Client: What is the target, and where does the antibody sit?

Consultant: It is a putative Fis-like DNA-binding protein from Neisseriaceae. The site spans helices and loops toward its C-terminal end.

Client: Here is the target: MQKNAPDIAECITKNLYEYFNDLNGEEPKNVYEMVMVQVEKPLLQHVLEKCGGNQCKAAEILGMNRNTLRKKLLQHDLLS

And the starting Fv: VH: EVQLVESGGGLVQPGGSLRLSCAASGFTISEHVMTWVRQAPGKGLEWVSVIGFLGSTYYADSVKGRFTISRHNSKNTLFLQMNSLRAEDTAVYYCARLDILGTFAVWGQGTTVTVSS VL: DIQMTQSPSSLSASVGDRVTITCRASQSIYDDLNWYQQKPGKAPKLLIFAADNLQTGAPSRFSGSGSGTDFTLTISSLQPEDFATYYCQQSMGWGNITFGQGTKLEIK

Predicted structure:
């Protein structure tokens, strides 16, 4: 990681502070999914790019089996 | 509506150059893997080139060193620069979007390139 | 490179016939096999993806099966509009995309 790159934890914390502060009396909903979708998509895209689109290699780097990766890729493609 | 529209095809002499364009609408080109596929007259489909999410590029051996894939994100447009053209490059050239699952569900109409003396 | 071999190269059949086209990969591609229909002068049209999933808008008479190296496209009851060339395709990586040579289907 570059020294000048934002810390992932810090980015999540700042965004959650803004989210909770901007609710204006509404109830927070689906916060786990909201955060994980935003983190997971760029993670998968970056690793796929490094692997030249090879899902077997990408799964190995991500520490998951190929079927799990494939399901996550489909989930994010449907959300795009 | 998701659409791809190719342009820039034409007649060119061997050794010449041509630049193909593919304008995308209904989606953001930089969020997808984009591809060129060609089809010589009376022949099958042949993959030509791919550009990834973060700009990595891949080429078929038959075009490597002569063709360059690129995109201009603010114009939402894909390009194929073709140099040192040969008669065997004569084909209809399609741009297509490669899905995460390795499928081509979105194609342009194609643009014809003819390389002839 | 992964070679994709289609069989047969061409065939003729009558309206109402059951038609089967096969595709063999030179190595395992799991279920990452797609089928396309192409009519003269038109871009290819996706019919089946991931071996056995029917693309939205494709007629239900089309079905796919197989995994690993051997795959089959079936048309359960051939219609006049099914006259076309059919291609299988795999993409195991962005620099590793191949199509079969095509199967031309003629209606008697």
């Amino acid at each position: 990681m570059q020294k000048n790159a934002p810390d992932i934890a810090e980015c999540i914390t700042k965004n959650l502070y803004e989210y909770f502060n901007d609710l204006n009396g509404e109830e927070p909903k689906n916060v786990y999914e909201m955060v994980m979708v935003q983190v997971e998509k760029p993670l998968l895209q970056h690793v796929l790019e490094k692997c030249g689109g090879n899902q077997c290699k990408a799964a190995e780097i991500l520490g998951m089996n190929r079927n799990t990766l494939r399901k996550k890729l489909l989930q994010h493609d449907l959300l795009s | 509506e998701v659409q791809l529209v190719e342009s820039g095809g034409g007649l060119v002499q061997p050794g010449g150059s041509l630049r193909l364009s593919c304008a995308a609408s209904g989606f953001t080109i930089s969020e997808h893997v984009m591809t060129w596929v060609r089809q010589a007259p009376g022949k099958g489909l042949e993959w030509v080139s791919v550009i990834g999410f973060l700009g990595s590029t891949y080429y078929a051996d038959s075009v490597k060193g002569r063709f360059t894939i690129s995109r201009h994100n603010s114009k939402n447009t894909l390009f194929l620069q073709m140099n040192s053209l040969r008669a065997e490059d004569t084909a209809v050239y399609y741009c297509a979007r490669l899905d995460i699952l390795g499928t081509f569900a979105v194609w342009g109409q194609g643009t014809t390139v003819t390389v002839s003396s | 490179d992964i070679q994709m071999t289609q069989s047969p190269s061409s065939l003729s059949a009558s309206v109402g016939d059951r038609v089967t086209i096969t595709c063999r990969a030179s190595q395992s591609i799991y279920d990452d096999l797609n089928w396309y229909q192409q009519k003269p002068g038109k871009a290819p049209k996706l019919l089946i993806f991931a071996a056995d999933n029917l693309q939205t808008g494709a007629p239900s008479r089309f079905s796919g099966s197989g995994s690993g190296t051997d795959f089959t496209l079936t048309i359960s009851s051939l219609q006049p509009e099914d006259f076309a060339t059919y291609y299988c395709q795999q993409s195991m990586g962005w620099g590793n995309i191949t199509f079969g040579q095509g199967t031309k289907l003629e209606i008697k």

Consultant: I number each chain sequentially, marking antibody residues H: or L: and leaving target residues unprefixed. Every structure and outcome here is computed, with no laboratory measurement behind it. Initially, CDR-H2 hydrogen-bonds to E49, L:W94 lies against L48, E49, G52 and G53, and CDR-L1 aspartates pair with R66 and R70. Each step is compared with the template, the best design so far.

Client: I'm tempted to drop H:L101K+L:G93S. Would I miss a better binder?

Consultant: No, predicted binding is about the same, so the template stays. H:L101 only grazes R70 and L74, whereas lysine rests on L74 and forms a salt bridge with D77. L:S93 settles against N54. These added contacts bring no evident gain.

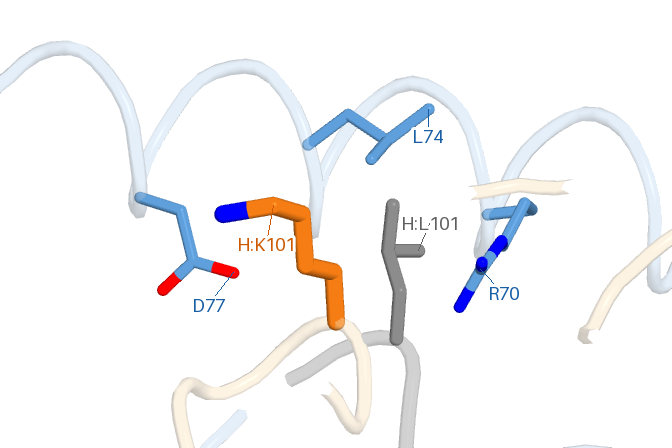
H:L101K near R70, L74 and D77, with the old side chain gray, the new one orange and target residues blue. These views use one predicted model apiece and draw its polar contacts as dashes; the discussion ignores those that don't recur across predictions.

Client: Would H:L54S+L:D32S+L:W94G disrupt binding?

Consultant: Yes, severely in the prediction, with no reliable pose. The substitutions remove a leucine against H46 and E49, a carboxylate pairing with R66 and R70, and the broad tryptophan ring. Any of these losses could be responsible.

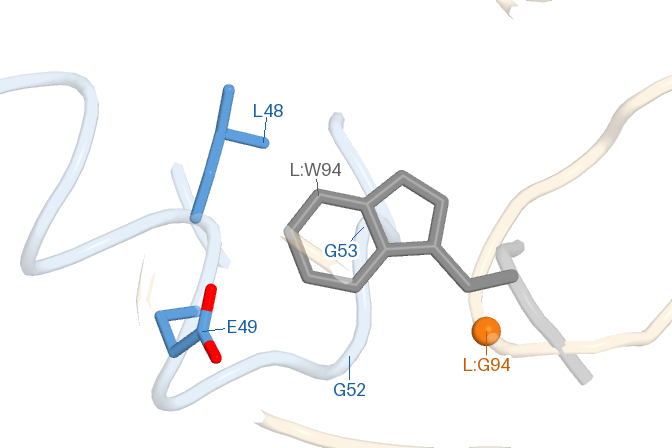
L:W94G laid onto the template's pose, near L48, E49, G52 and G53.

Client: Is H:A105E+L:Y30D favourable or unfavourable?

Consultant: Neither; it looks neutral in the model, and the template stands. H:105 makes no lasting contact either way. L:Y30 lies against C56 and R66, while aspartate merely brushes C56, suggesting the ring is dispensable.

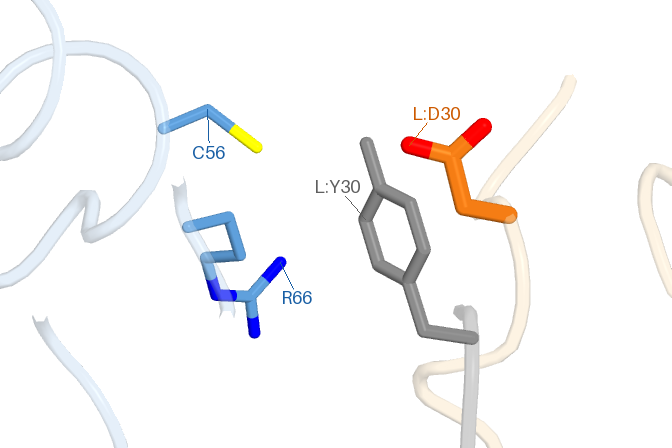
L:Y30D beside C56 and R66.

Client: How would H:L54F+H:I100A+L:G93S change the interaction?

Consultant: It is predicted to strengthen it, and this becomes the template. The larger H:F54 adds Q45 to the leucine's contacts with H46 and E49. H:A100 keeps L73 and the backbone hydrogen bond to Q55, but trades D77 for L78, a more natural nonpolar partner. L:S93 again meets N54. No substitution can be credited alone.

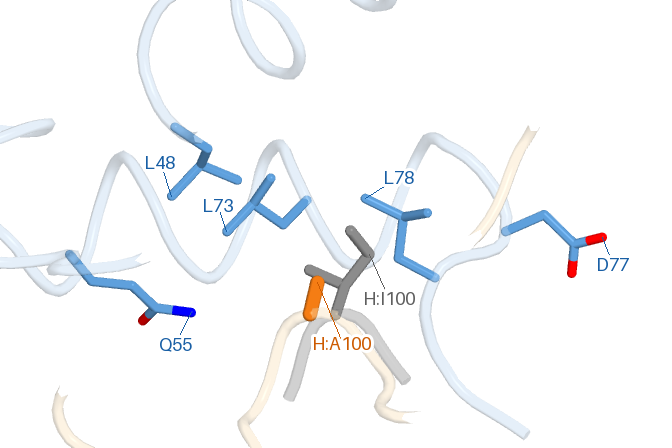
H:I100A among L48, Q55, L73, D77 and L78.

Client: Should I prioritize H:F53M+H:G55S+L:D31Q?

Consultant: There's no particular reason; expected binding barely changes, so the template stays. H:M53 retains Q45 but loses L48, and L:Q31 gives up a salt bridge to R66. Both heavy-chain positions still bond to E49 through their backbones, which may explain the tolerance.

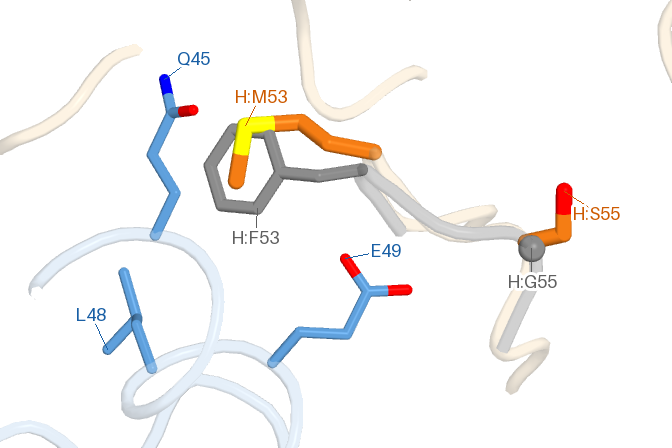
H:F53M and H:G55S beside Q45, L48 and E49.

Client: Could you say whether H:E31N+H:G52Y is a favourable change?

Consultant: No, it is predicted to be strongly unfavourable. H:N31 loses the glutamate's salt bridge with K41. H:Y52 gains hydrogen bonds to the backbone of target G52 and G53, but H:F53 leaves L48, L:S93 leaves N54, and L:W94 leaves E49. A ring replacing glycine may crowd its neighbours.

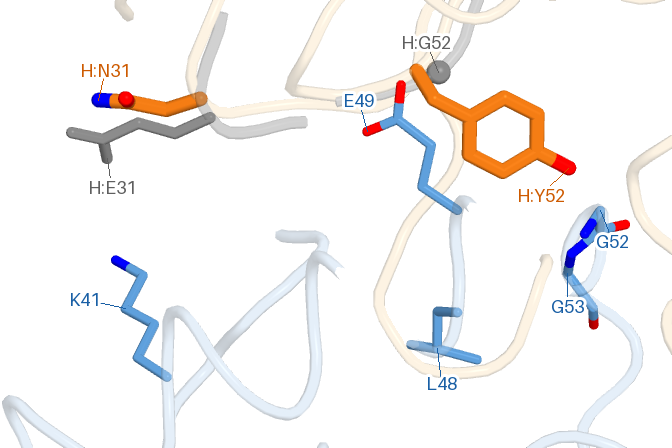
H:G52Y and H:E31N with K41, L48, E49, G52 and G53.

Client: Would skipping H:G52R+H:L101Y cost me a better binder?

Consultant: No, drop it; predicted binding falls sharply and no dependable pose emerges. H:G52 sits just beside E49, and H:L101 now rests on R70, L74 and L79. Both replacements add bulk, so crowding is plausible, even though arginine's charge complements E49.

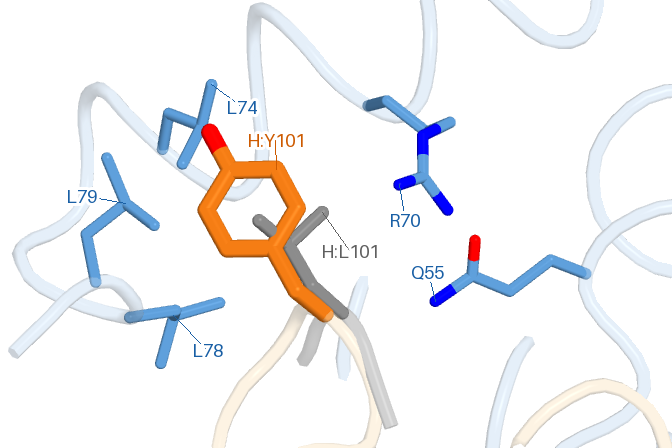
H:L101Y laid onto the template's pose, near R70, L74 and L79.

Client: Would H:L98A+L:Y30L disrupt binding?

Consultant: No, it enhances predicted binding and becomes the template. H:98 has no persistent target contact before or after. L:L30 keeps R66 but releases C56; meanwhile L:D32 gains a hydrogen bond to Q55, and H:F53 loses L48. The smaller side chains may let the loops settle differently, though the contacts don't clearly explain the gain.

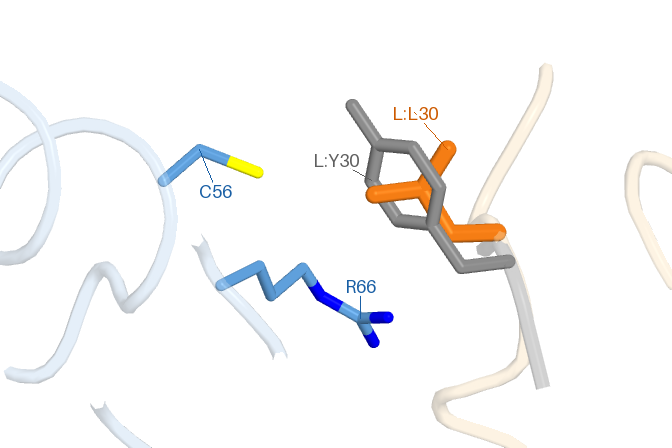
L:Y30L beside C56 and R66.

Client: State whether H:F53R+H:A100I+H:L101Y is favourable or unfavourable.

Consultant: Very unfavourable by prediction, without a credible pose. In the template, H:F53 and H:A100 both touch L78, while H:A100 and H:L101 share L73. Adding charge and bulk around these leucines probably spoils a close nonpolar fit.

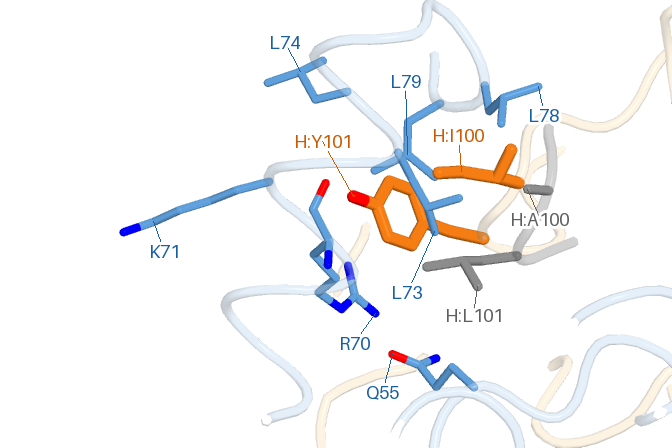
H:L101Y and H:A100I laid onto the template's pose, near R70, L73, L78 and L79.

Client: What would H:F53L+H:F54K+L:S93A do to the interaction?

Consultant: It would weaken it, the model says. H:L53 loses L78, and H:K54 loses Q45 and H46 without forming a salt bridge to E49. The backbone bonds to E49 survive and L:A93 still touches N54, so lost aromatic packing is the likeliest cause.

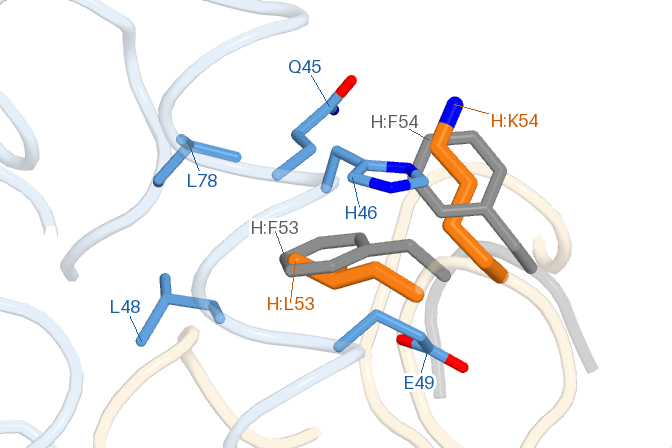
H:F53L and H:F54K with Q45, H46, E49 and L78.

Client: Does H:F53R+H:S56Y deserve priority?

Consultant: No; expected binding drops steeply, and the pose is unresolved. Arginine replaces the ring against Q45 and L78, as in an earlier variant with no clear pose. H:S56 hydrogen-bonds to E49 through both backbone and hydroxyl, a short-range arrangement tyrosine probably cannot copy.

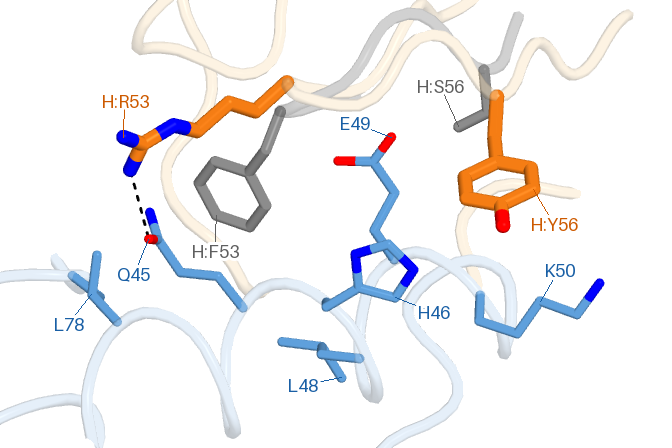
H:F53R and H:S56Y near Q45, E49 and L78.

Client: Is H:Y58D+H:D99E+L:D31N a favourable change?

Consultant: No, the prediction is far worse. H:D58 loses the tyrosine's contact with target G52. H:D99 hydrogen-bonds to S80 and rests on L79, but the longer glutamate only skims them, suggesting that reach matters as well as charge. L:N31 swaps salt bridges with R66 and R70 for a hydrogen bond to R66.

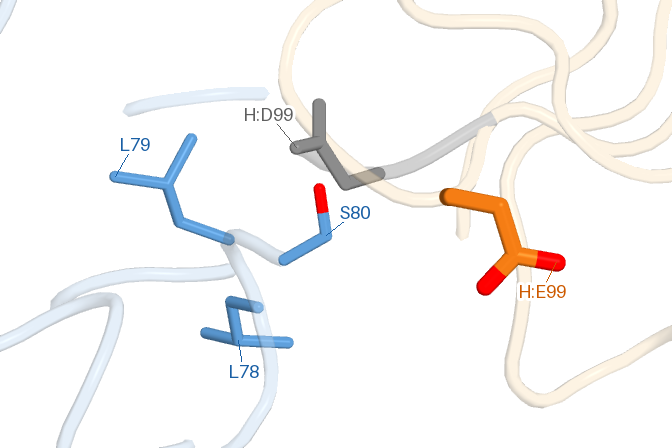
H:D99E beside L78, L79 and S80.

Client: If I drop H:F53Y+H:A100L+L:A50G, do I miss a better binder?

Consultant: No, modelled binding declines greatly. H:Y53 loses L78, and H:L100 trades L73 for L48. L:50 hardly touches R70 either way, yet H:L101 and L:D31 both lose that arginine, and L:W94 loses L48. The bulkier heavy-chain residues may shift the whole interface.

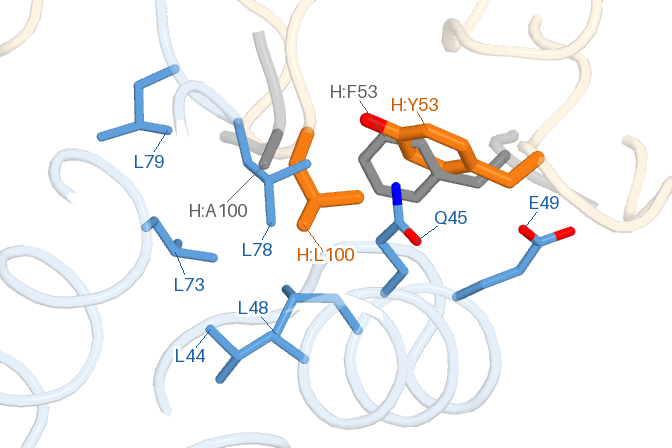
H:A100L and H:F53Y among Q45, L48, L73 and L78.

Client: Would H:F54K+H:S56R+L:W94I disrupt binding?

Consultant: Yes, it is predicted to do so badly, leaving no trustworthy pose. Positive charges near E49 sound attractive, but they replace the H:F54 ring and the H:S56 hydroxyl. Isoleucine also lacks the flat face that L:W94 lays over target G52 and G53.

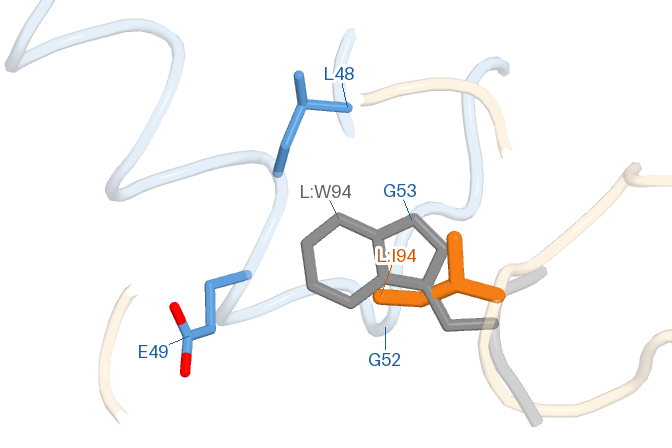
L:W94I beside L48, E49, G52 and G53.

Client: Is H:A100L+L:L30D favourable or unfavourable?

Consultant: Unfavourable, as computed, although L:D30 gains a salt bridge with R66. H:L100 moves its packing and backbone bond from L78 to D77. H:F53 loses L78 too, while H:D99 leaves L79 and approaches the like-charged D77. Leucine seems to misalign this stretch of the interface.

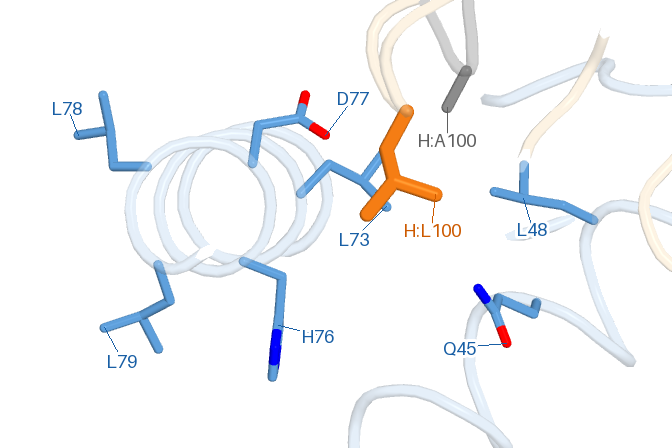
H:A100L near L73, D77, L78 and L79.

Client: How would H:F53Y+H:D99K+L:S93A alter the interaction?

Consultant: It is expected to weaken it. H:Y53 again loses L78, perhaps because its hydroxyl suits leucine poorly. H:K99 lies along L78, L79 and S80, but keeps only the hydrogen bond to the S80 backbone. L:A93 retains N54, while H:L101 slips off R70.

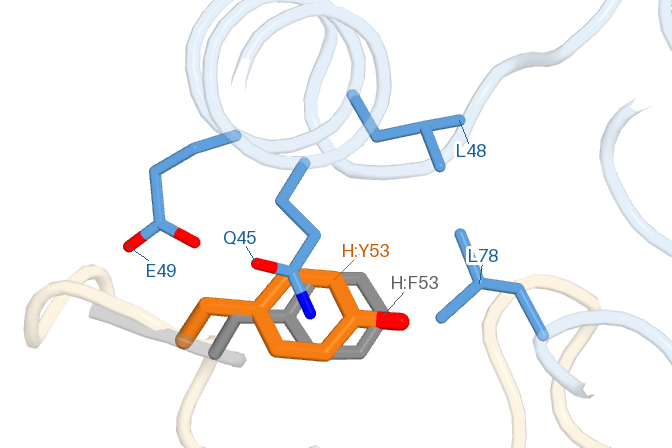
H:F53Y with Q45, L48, E49 and L78.

Client: Should I prioritize H:A100I+L:L30Y?

Consultant: No, predicted binding falls. Restoring these starting residues adds contacts, H:I100 with L48 and L:Y30 with C56. However, L:W94 loses L48 and H:L101 loses R70, so the extra bulk may simply displace other packing.

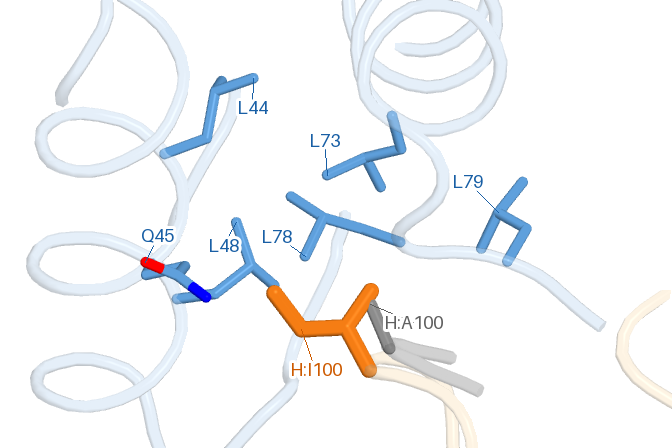
H:A100I among L48, L73, L78 and L79.

Client: Which design comes out best overall?

Consultant: The one carrying H:L54F+H:L98A+H:I100A+L:Y30L+L:G93S. It is predicted to bind better than the start, with moderate confidence in the interface.

Its sequence is: VH: EVQLVESGGGLVQPGGSLRLSCAASGFTISEHVMTWVRQAPGKGLEWVSVIGFFGSTYYADSVKGRFTISRHNSKNTLFLQMNSLRAEDTAVYYCARADALGTFAVWGQGTTVTVSS VL: DIQMTQSPSSLSASVGDRVTITCRASQSILDDLNWYQQKPGKAPKLLIFAADNLQTGAPSRFSGSGSGTDFTLTISSLQPEDFATYYCQQSMSWGNITFGQGTKLEIK

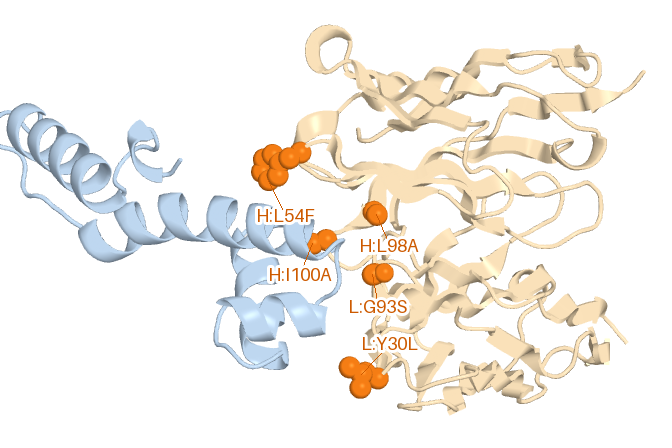
The final complex, with the target pale blue, the binder pale orange and side chains changed from the start as orange spheres.

Client: So what does this target want from a binder?

Consultant: The predictions favour a CDR-H2 that holds E49 through the backbone of H:53 to H:56 and a serine hydroxyl at H:56. They favour phenylalanines at H:53 and H:54 against Q45, H46 and L78, though methionine at H:53 is tolerated in an earlier template. CDR-H3 does best with a short aspartate at H:99 for S80, a small alanine at H:100 against L73 and L78, and leucine at H:101.

On the light chain, they favour tryptophan at L:94 across L48 and the target's glycines, and aspartates at L:31 and L:32 facing R66 and R70, although the L:31 charge looks dispensable in one setting. Leucine at L:30 and serine at L:93 accompany the gains.

The variants to avoid put bulk at H:52 or H:100, tyrosine at H:101, arginine or tyrosine at H:53, or positive charges in place of the residues around E49. Since substitutions always come in groups, each preference is an inference, but preserving the close fit appears to matter more than adding a salt bridge.